Student: The target is the long-chain acyl-CoA thioesterase FadM.

Target sequence: MDPRTHHQHQIIVRAEDIDELEHVNNTVYLRYIEDVVVAHAARVGMGFPVLKALGVIPVVYQHVIRYHRPAVLGDRLEVSTQITAFKGFRASRHNEVRRVADHALLVECDTDWVWIDAVRGRPKAVPLAIQEAFGVMGLEAPPKT

Starting minibinder sequence: DEERRFRNALKELVGQYRKLKAKVKENGGKDPYAVTKFEEVENDLRALARLLKAKGYTEMYEEAERVLSE

Predicted structure:
Amino acid sequence: MDPRTHHQHQIIVRAEDIDELEHVNNTVYLRYIEDVVVAHAARVGMGFPVLKALGVIPVVYQHVIRYHRPAVLGDRLEVSTQITAFKGFRASRHNEVRRVADHALLVECDTDWVWIDAVRGRPKAVPLAIQEAFGVMGLEAPPKT
Amino acid sequence: DEERRFRNALKELVGQYRKLKAKVKENGGKDPYAVTKFEEVENDLRALARLLKAKGYTEMYEEAERVLSE
Repeated sequence: MDPRTHHQHQIIVRAEDIDELEHVNNTVYLRYIEDVVVAHAARVGMGFPVLKALGVIPVVYQHVIRYHRPAVLGDRLEVSTQITAFKGFRASRHNEVRRVADHALLVECDTDWVWIDAVRGRPKAVPLAIQEAFGVMGLEAPPKT
Repeated sequence: DEERRFRNALKELVGQYRKLKAKVKENGGKDPYAVTKFEEVENDLRALARLLKAKGYTEMYEEAERVLSE
């Protein structure tokens, strides 16, 4: 597995993440996932300012998210993202949220992205420099949704 | 319009780079969140510099390299 296609980091669940059921609010998991994706992009030198300079914006087309077990206040979570398909103007990621203490898979999310022209707002084939940074040259096209 | 996009990215990253470098130095490297953010911005700035060079934006490239070397 090319390490450029994957990223993970750890976070601690904070009180502001908790809803009235004493569990992490279901919408907050998408923020955890977005944060690891942003961290991934920065690690490979493709943060938002660089992408905008290259004339493209990545836009989420679809999340398919499954909630297996809840996180609670104080849990340490490992959030991970793996690019699973990347071709043309489309990309896919498999994302996971796992509790460190017991290795439990709490949430998994498959995300489909569309790259669009920052000026015209239409899908645009992503520049080669971005593909090289993410190590995606050998990946297959994302499935049609 | 490409040149304007690169200039805007350079300005943003140089500003963030200098701010975070000062913050990391002030805390003696003991704030792991600041260190992580600094490394993220440094990686982006280095990537932008390579792109500036490849596209022939020599003045911007030299500015990026100067900032990275301070």

Tutor: The structures and binding outcomes here are all predictions, with no measurements behind them.

Student: Does changing the binder by Phe6→His and Asn43→Asp confer improved recognition of the target?

Tutor: No, predicted recognition worsens greatly, so the starting design remains our template. There, Phe6 on the first helix rests against target Ala53, while Asn43 on the second hydrogen-bonds to the backbone of target Arg43. The variant has no reliable placement, so its new contacts are unknown.

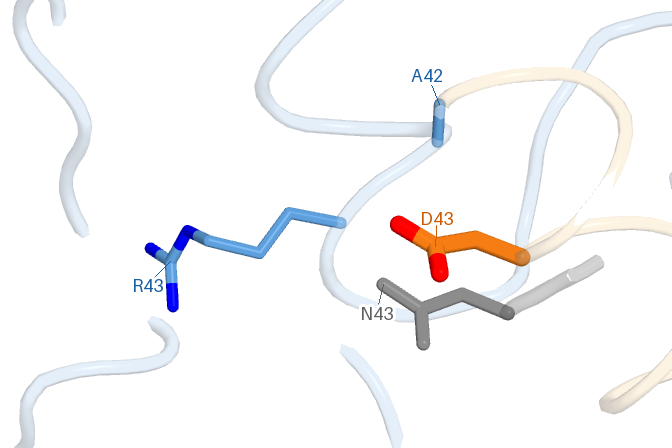
Binder Asn43→Asp near target Ala42 and Arg43, with the old side chain gray, the new one orange and target residues blue. Throughout, dashed lines are the polar contacts of just the one model drawn; the text goes by what most predictions agree on, which may be fewer bonds.

Student: Is binding impaired by Arg5→Trp and Phe6→Tyr?

Tutor: Yes, predicted binding is severely impaired. In the template's first helix, Arg5 hydrogen-bonds to the backbone of target Lys52 and Ala53 and lies against Ala53 and Gly55. Rigid tryptophan probably cannot reproduce that flexible, polar reach, but the variant's position is too uncertain to tell.

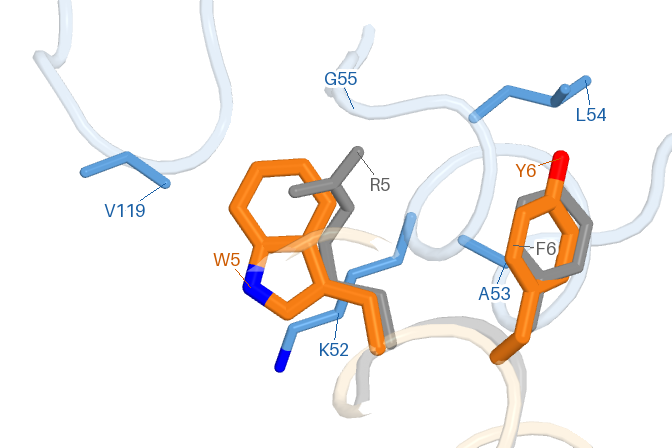
Binder Arg5→Trp and Phe6→Tyr beside target Lys52 through Gly55 and Val119.

Student: After Asn43→Val and Asp44→His, how well does this binder bind?

Tutor: Probably less well than before, as modelled. On the second helix, Val43 loses the hydrogen bond to target Arg43 and only grazes the surface. Binder Asp44 bonds to the backbone of target Met46 and Gly47; His44 keeps the Gly47 bond and Val50 contact and adds packing against target Ala42 and Gly45. Binder Glu12 also leaves target Pro49. The added packing apparently cannot offset these losses.

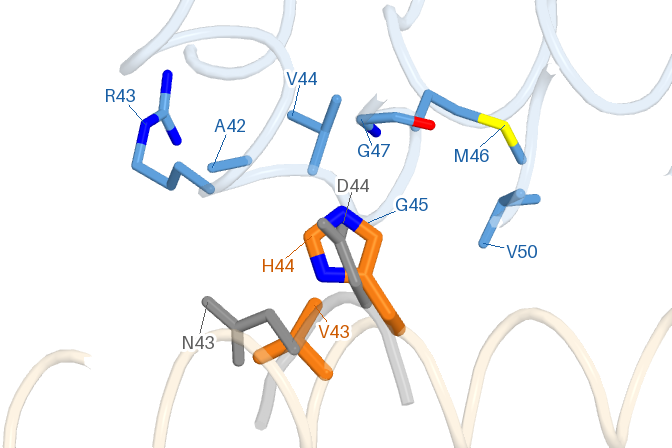
Binder Asn43→Val and Asp44→His beside target Ala42 through Gly47 and Val50.

Student: Could Arg5→Ile and Glu40→Met weaken the interaction with the target?

Tutor: Yes, they are predicted to weaken it greatly. Isoleucine's side chain cannot donate the hydrogen bonds that Arg5 supplies. Glu40, on the second helix, touches target Ala42 in the template. Whether methionine does likewise is unclear, since no dependable complex emerges.

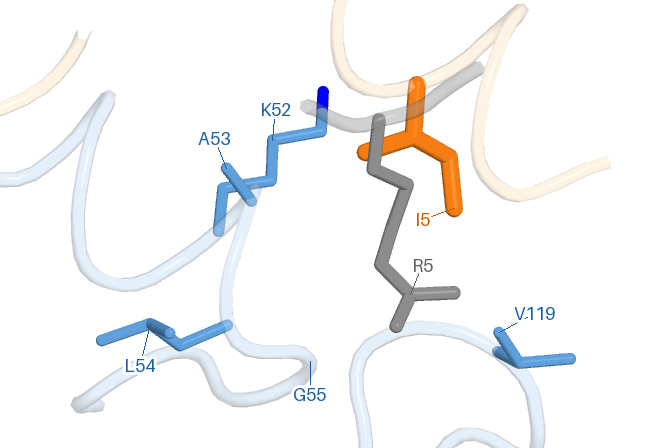
Binder Arg5→Ile near target Lys52 through Gly55 and Val119.

Student: For binding to the target, is the Arg5→Lys, Phe6→Ile variant an upgrade or a downgrade?

Tutor: A large predicted downgrade, with no trustworthy bound arrangement. Both original residues meet target Ala53. Lysine keeps the charge but lacks arginine's broad hydrogen-bonding group, and isoleucine is hydrophobic but has no ring. Preserving general character at both positions seems insufficient.

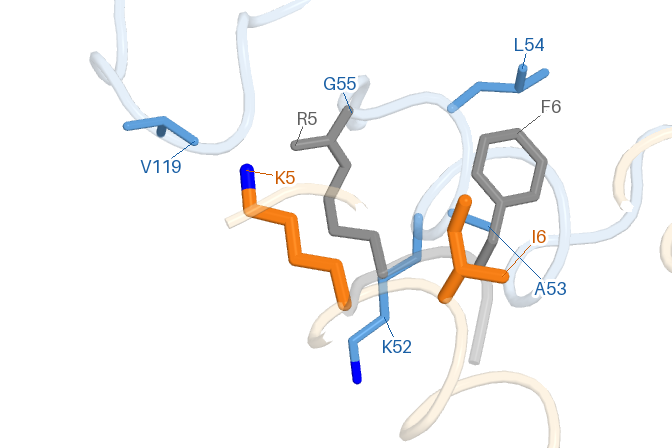
Binder Arg5→Lys and Phe6→Ile beside target Lys52 through Gly55.

Student: Do Glu12→Met and Leu13→Trp confer improved recognition?

Tutor: No, computed recognition worsens sharply. Glu12 and Leu13, on the first helix, both sit against target Pro49. Tryptophan may be too bulky there, and methionine removes a negative charge, but the variant cannot be placed well enough to check either idea.

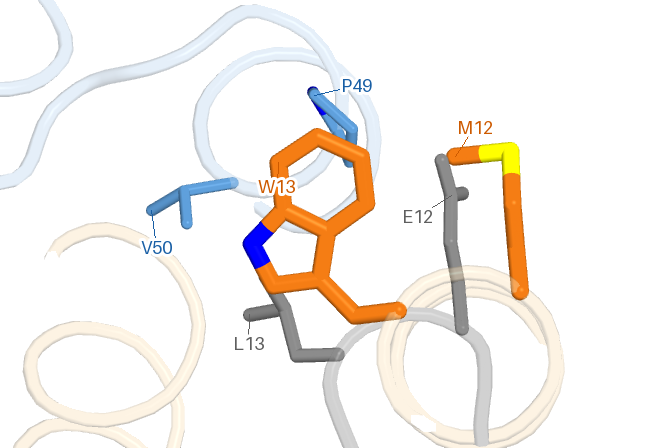
Binder Glu12→Met and Leu13→Trp near target Pro49 and Val50.

Student: Is binding impaired by Arg5→Gln and Phe6→Val?

Tutor: Yes, heavily, according to the prediction. Glutamine is shorter than arginine and neutral, and valine is much smaller than phenylalanine. They may fall short of the target around Ala53, although their actual contacts remain unresolved.

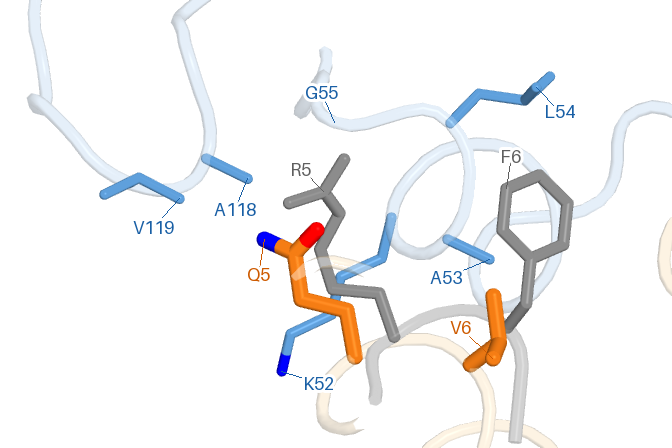
Binder Arg5→Gln and Phe6→Val near target Lys52 through Gly55, Ala118 and Val119.

Student: After Ala9→Arg and Asn43→Tyr, how well does it bind?

Tutor: Probably far less well, as computed. Small Ala9, on the first helix, fits against target Pro49, and Asn43 bonds to the target backbone. Much larger side chains could crowd either site, which might explain why no convincing complex forms.

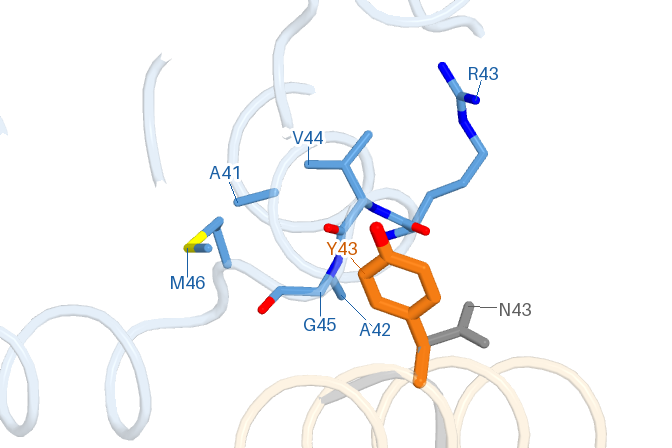
Binder Asn43→Tyr, overlaid on the template's pose, beside target Ala41 through Met46.

Student: Could Phe6→Tyr and Ala47→Ser weaken the interaction?

Tutor: Unlikely; they are expected to strengthen it, and this variant becomes the template. Tyr6 keeps the contact with target Ala53. On the second helix, Ser47 retains alanine's packing against target Gly45 and adds a hydrogen bond to its backbone, although binder Asp44 loses its bond to target Met46. A small hydroxyl plausibly suits this exposed loop, but the two changes are not separated here.

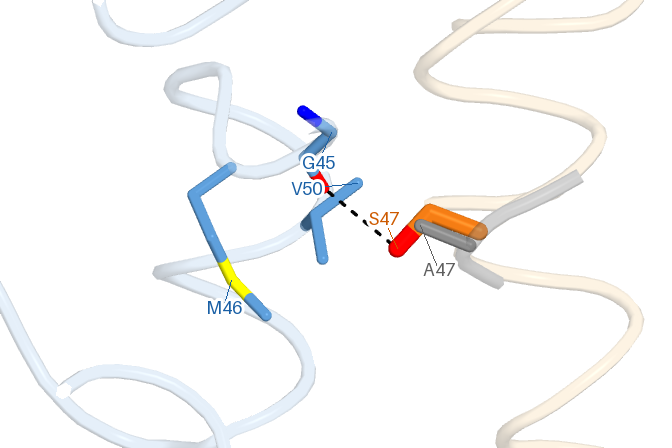
Binder Ala47→Ser near target Gly45, Met46 and Val50.

Student: Is the Tyr6→Phe, Leu51→Ile variant an upgrade or a downgrade?

Tutor: Neither; it is a predicted sideways move, and the template stands. Phe6 touches target Leu54 as well as Ala53, while Ile51, on the second helix, meets Leu54 just as leucine does. This hydrophobic patch appears to tolerate such close substitutes.

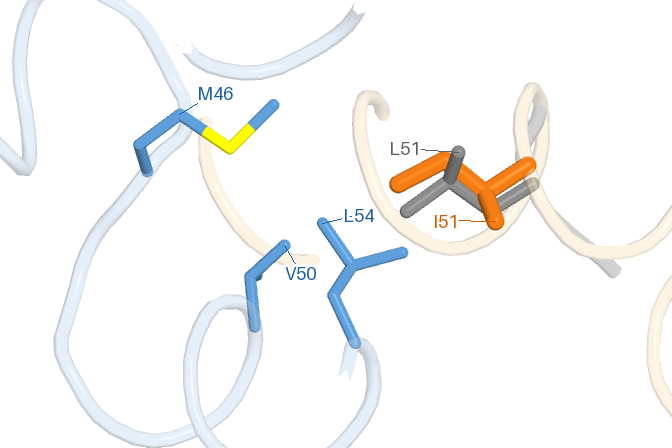
Binder Leu51→Ile near target Met46, Val50 and Leu54.

Student: Do Tyr6→Phe and Asp44→Ser confer improved recognition?

Tutor: Yes, predicted recognition improves, and both changes enter the template. Phe6 still meets target Ala53. Ser44 keeps the backbone bond to target Gly47 but drops the Val50 contact, while binder Arg5 gains a bond to the backbone of target Lys52. Because Phe6 also appears in the preceding neutral variant, a smaller, uncharged residue against the loop is the likelier explanation, though unproven.

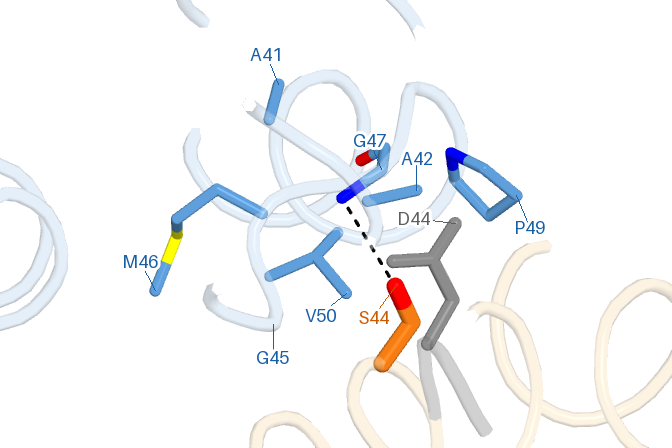
Binder Asp44→Ser beside target Gly45, Met46, Gly47 and Val50.

Student: Is binding impaired by Asn43→Asp and Ser44→Lys?

Tutor: Yes, modelled binding is badly impaired, and the binder's placement becomes uncertain. The template residues bond to the backbone of target Arg43 and Gly47, respectively. Aspartate lacks asparagine's donor group, and lysine puts a long, charged chain where serine fits. Either could be responsible.

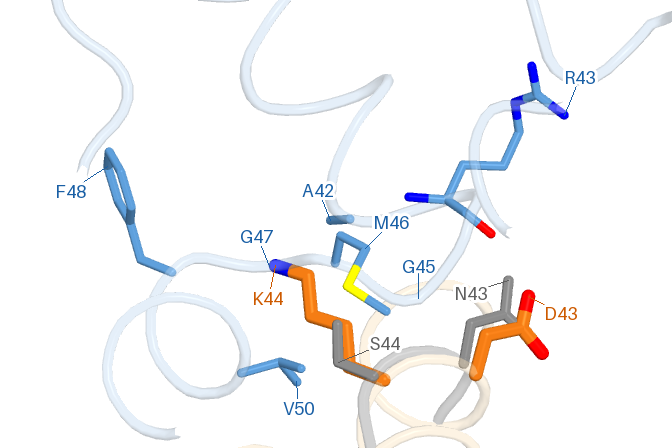
Binder Asn43→Asp and Ser44→Lys, overlaid on the template's pose, near target Arg43 and Gly45 through Phe48.

Student: After Phe6→Lys and Glu12→Ser, how well does it bind?

Tutor: Much less well than before, the prediction suggests. Lys6 still touches target Ala53 and even bonds to its backbone, and binder Leu51 gains contact there too. However, binder Arg5 loses both its bond and its packing with Ala53. Ser12 still touches target Pro49 but forfeits the salt bridge that Glu12 makes with target Lys52 in this template. Those losses seem to outweigh the gains.

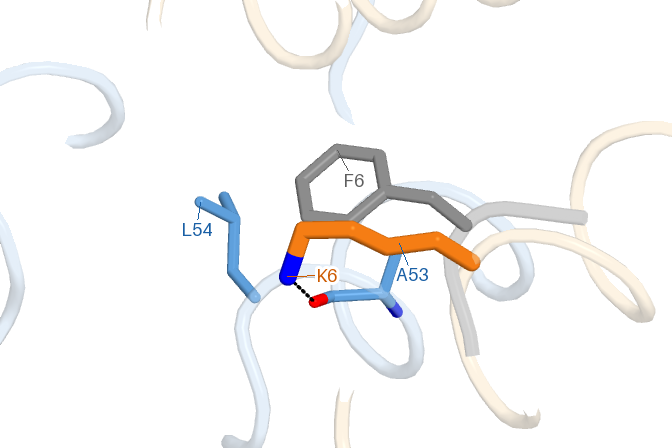
Binder Phe6→Lys beside target Ala53 and Leu54.

Student: Could Glu42→Arg and Ser44→Gly weaken the interaction?

Tutor: Unlikely; they are predicted to strengthen it, so both join the template. The contacts do not explain why. Binder position 42, on the second helix, has no lasting target contact with either residue. Gly44 gives up the bond to target Gly47 and merely brushes Gly45 and Val50, while binder Glu40 loses contact with target Ala39. Extra room for the loop or the altered charge might help.

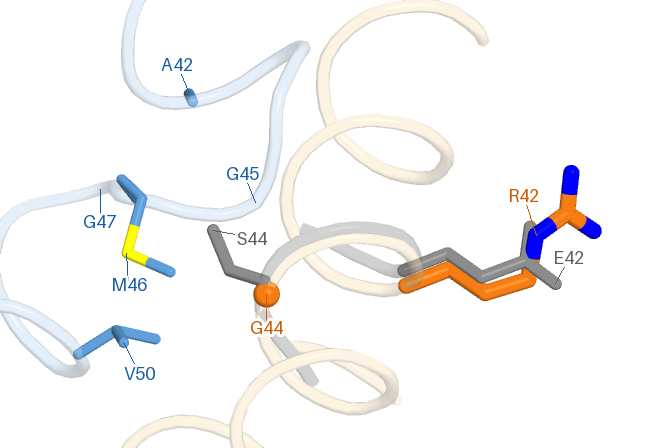
Binder Glu42→Arg and Ser44→Gly with target Ala42, Gly45 through Gly47 and Val50.

Student: Is the Ala9→Leu, Leu51→Lys variant an upgrade or a downgrade?

Tutor: A steep downgrade in predicted binding. Leucine may overfill the space where Ala9 meets target Pro49, and Lys51 would bring a charge to hydrophobic target Leu54. Both are inferences from the template, since the variant has no credible docking position.

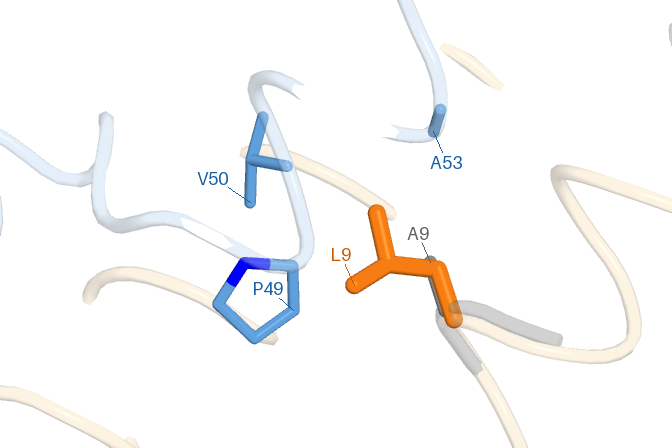
Binder Ala9→Leu, overlaid on the template's pose, near target Pro49, Val50 and Ala53.

Student: Do Arg4→Lys and Arg5→Ser confer improved recognition?

Tutor: No, predicted recognition worsens. Position 4, on the first helix, makes no persistent contact either way. Ser5 only skims target Lys52 and Ala53, losing arginine's bond to Ala53 and its packing there and at Gly55. That shortened reach is the likelier cause.

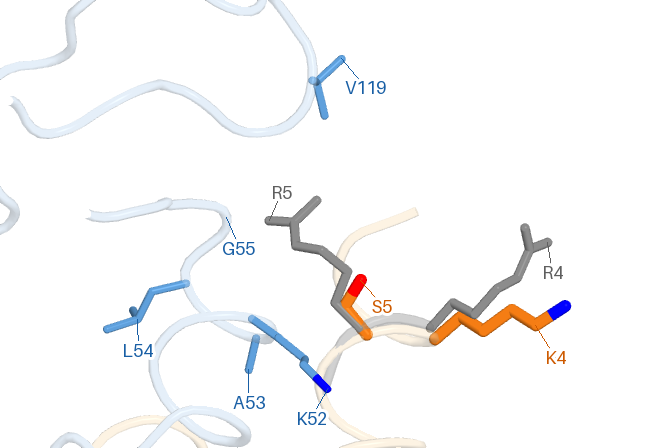
Binder Arg4→Lys and Arg5→Ser with target Lys52 through Gly55 and Val119.

Student: Is binding impaired by Lys19→Glu and Leu52→Met?

Tutor: No, predicted binding is preserved, and the template stays unchanged. Neither binder position 19, on the first helix, nor 52, on the second, consistently touches the target before or after. That may be why even a charge reversal matters little.

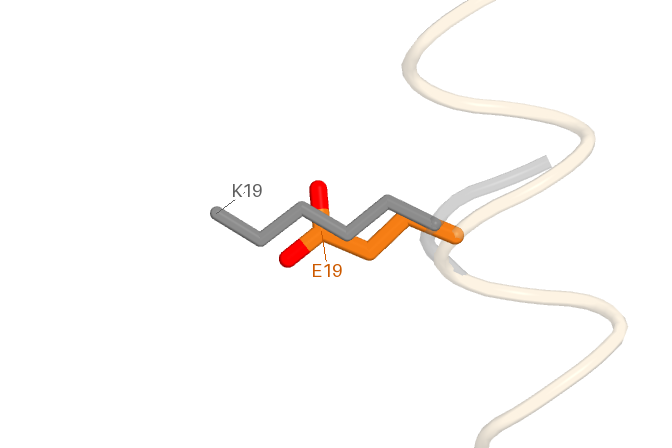
Binder Lys19→Glu, with no target residue near enough to draw.

Student: Which design ranks best overall?

Tutor: The one carrying Glu42→Arg, Asp44→Gly and Ala47→Ser relative to the start. Its predicted binding is far better than the starting design's, and its interface is modelled with confidence.

Its sequence: DEERRFRNALKELVGQYRKLKAKVKENGGKDPYAVTKFEEVRNGLRSLARLLKAKGYTEMYEEAERVLSE

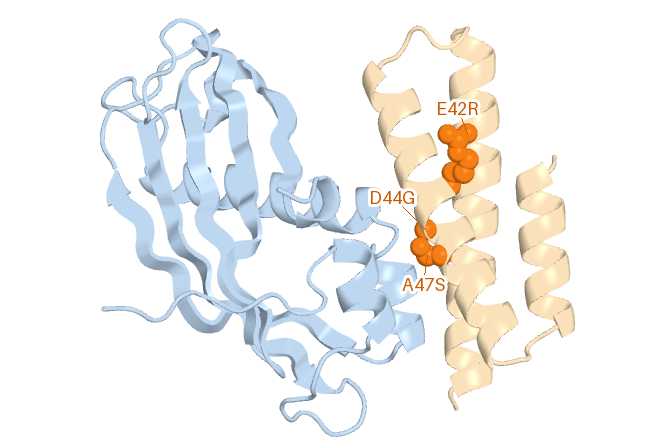
The whole final complex, with the target pale blue, the binder pale orange and side chains differing from the start as orange spheres.

Student: What does this target want from a binder?

Tutor: The predictions favor hydrogen bonds to its backbone, combined with closely fitted packing. On the binder's first helix, that means arginine at 5 reaching target Ala53 and Gly55, with phenylalanine or tyrosine beside it at 6. Around target Pro49, they favor small Ala9, hydrophobic Leu13 and Glu12, which also pairs with target Lys52.

On the second helix, they favor keeping Glu40 against target Ala42 and Asn43 bonded to the backbone of target Arg43. Position 44 does best as glycine or serine, 47 as serine bonded to target Gly45, and 51 as leucine or isoleucine against target Leu54.

They argue against replacing Arg5 or Asn43, removing the ring at 6, adding bulk at 9, 13 or 44, and placing a charge at 51. Because the changes come in pairs, each single-position preference remains an inference.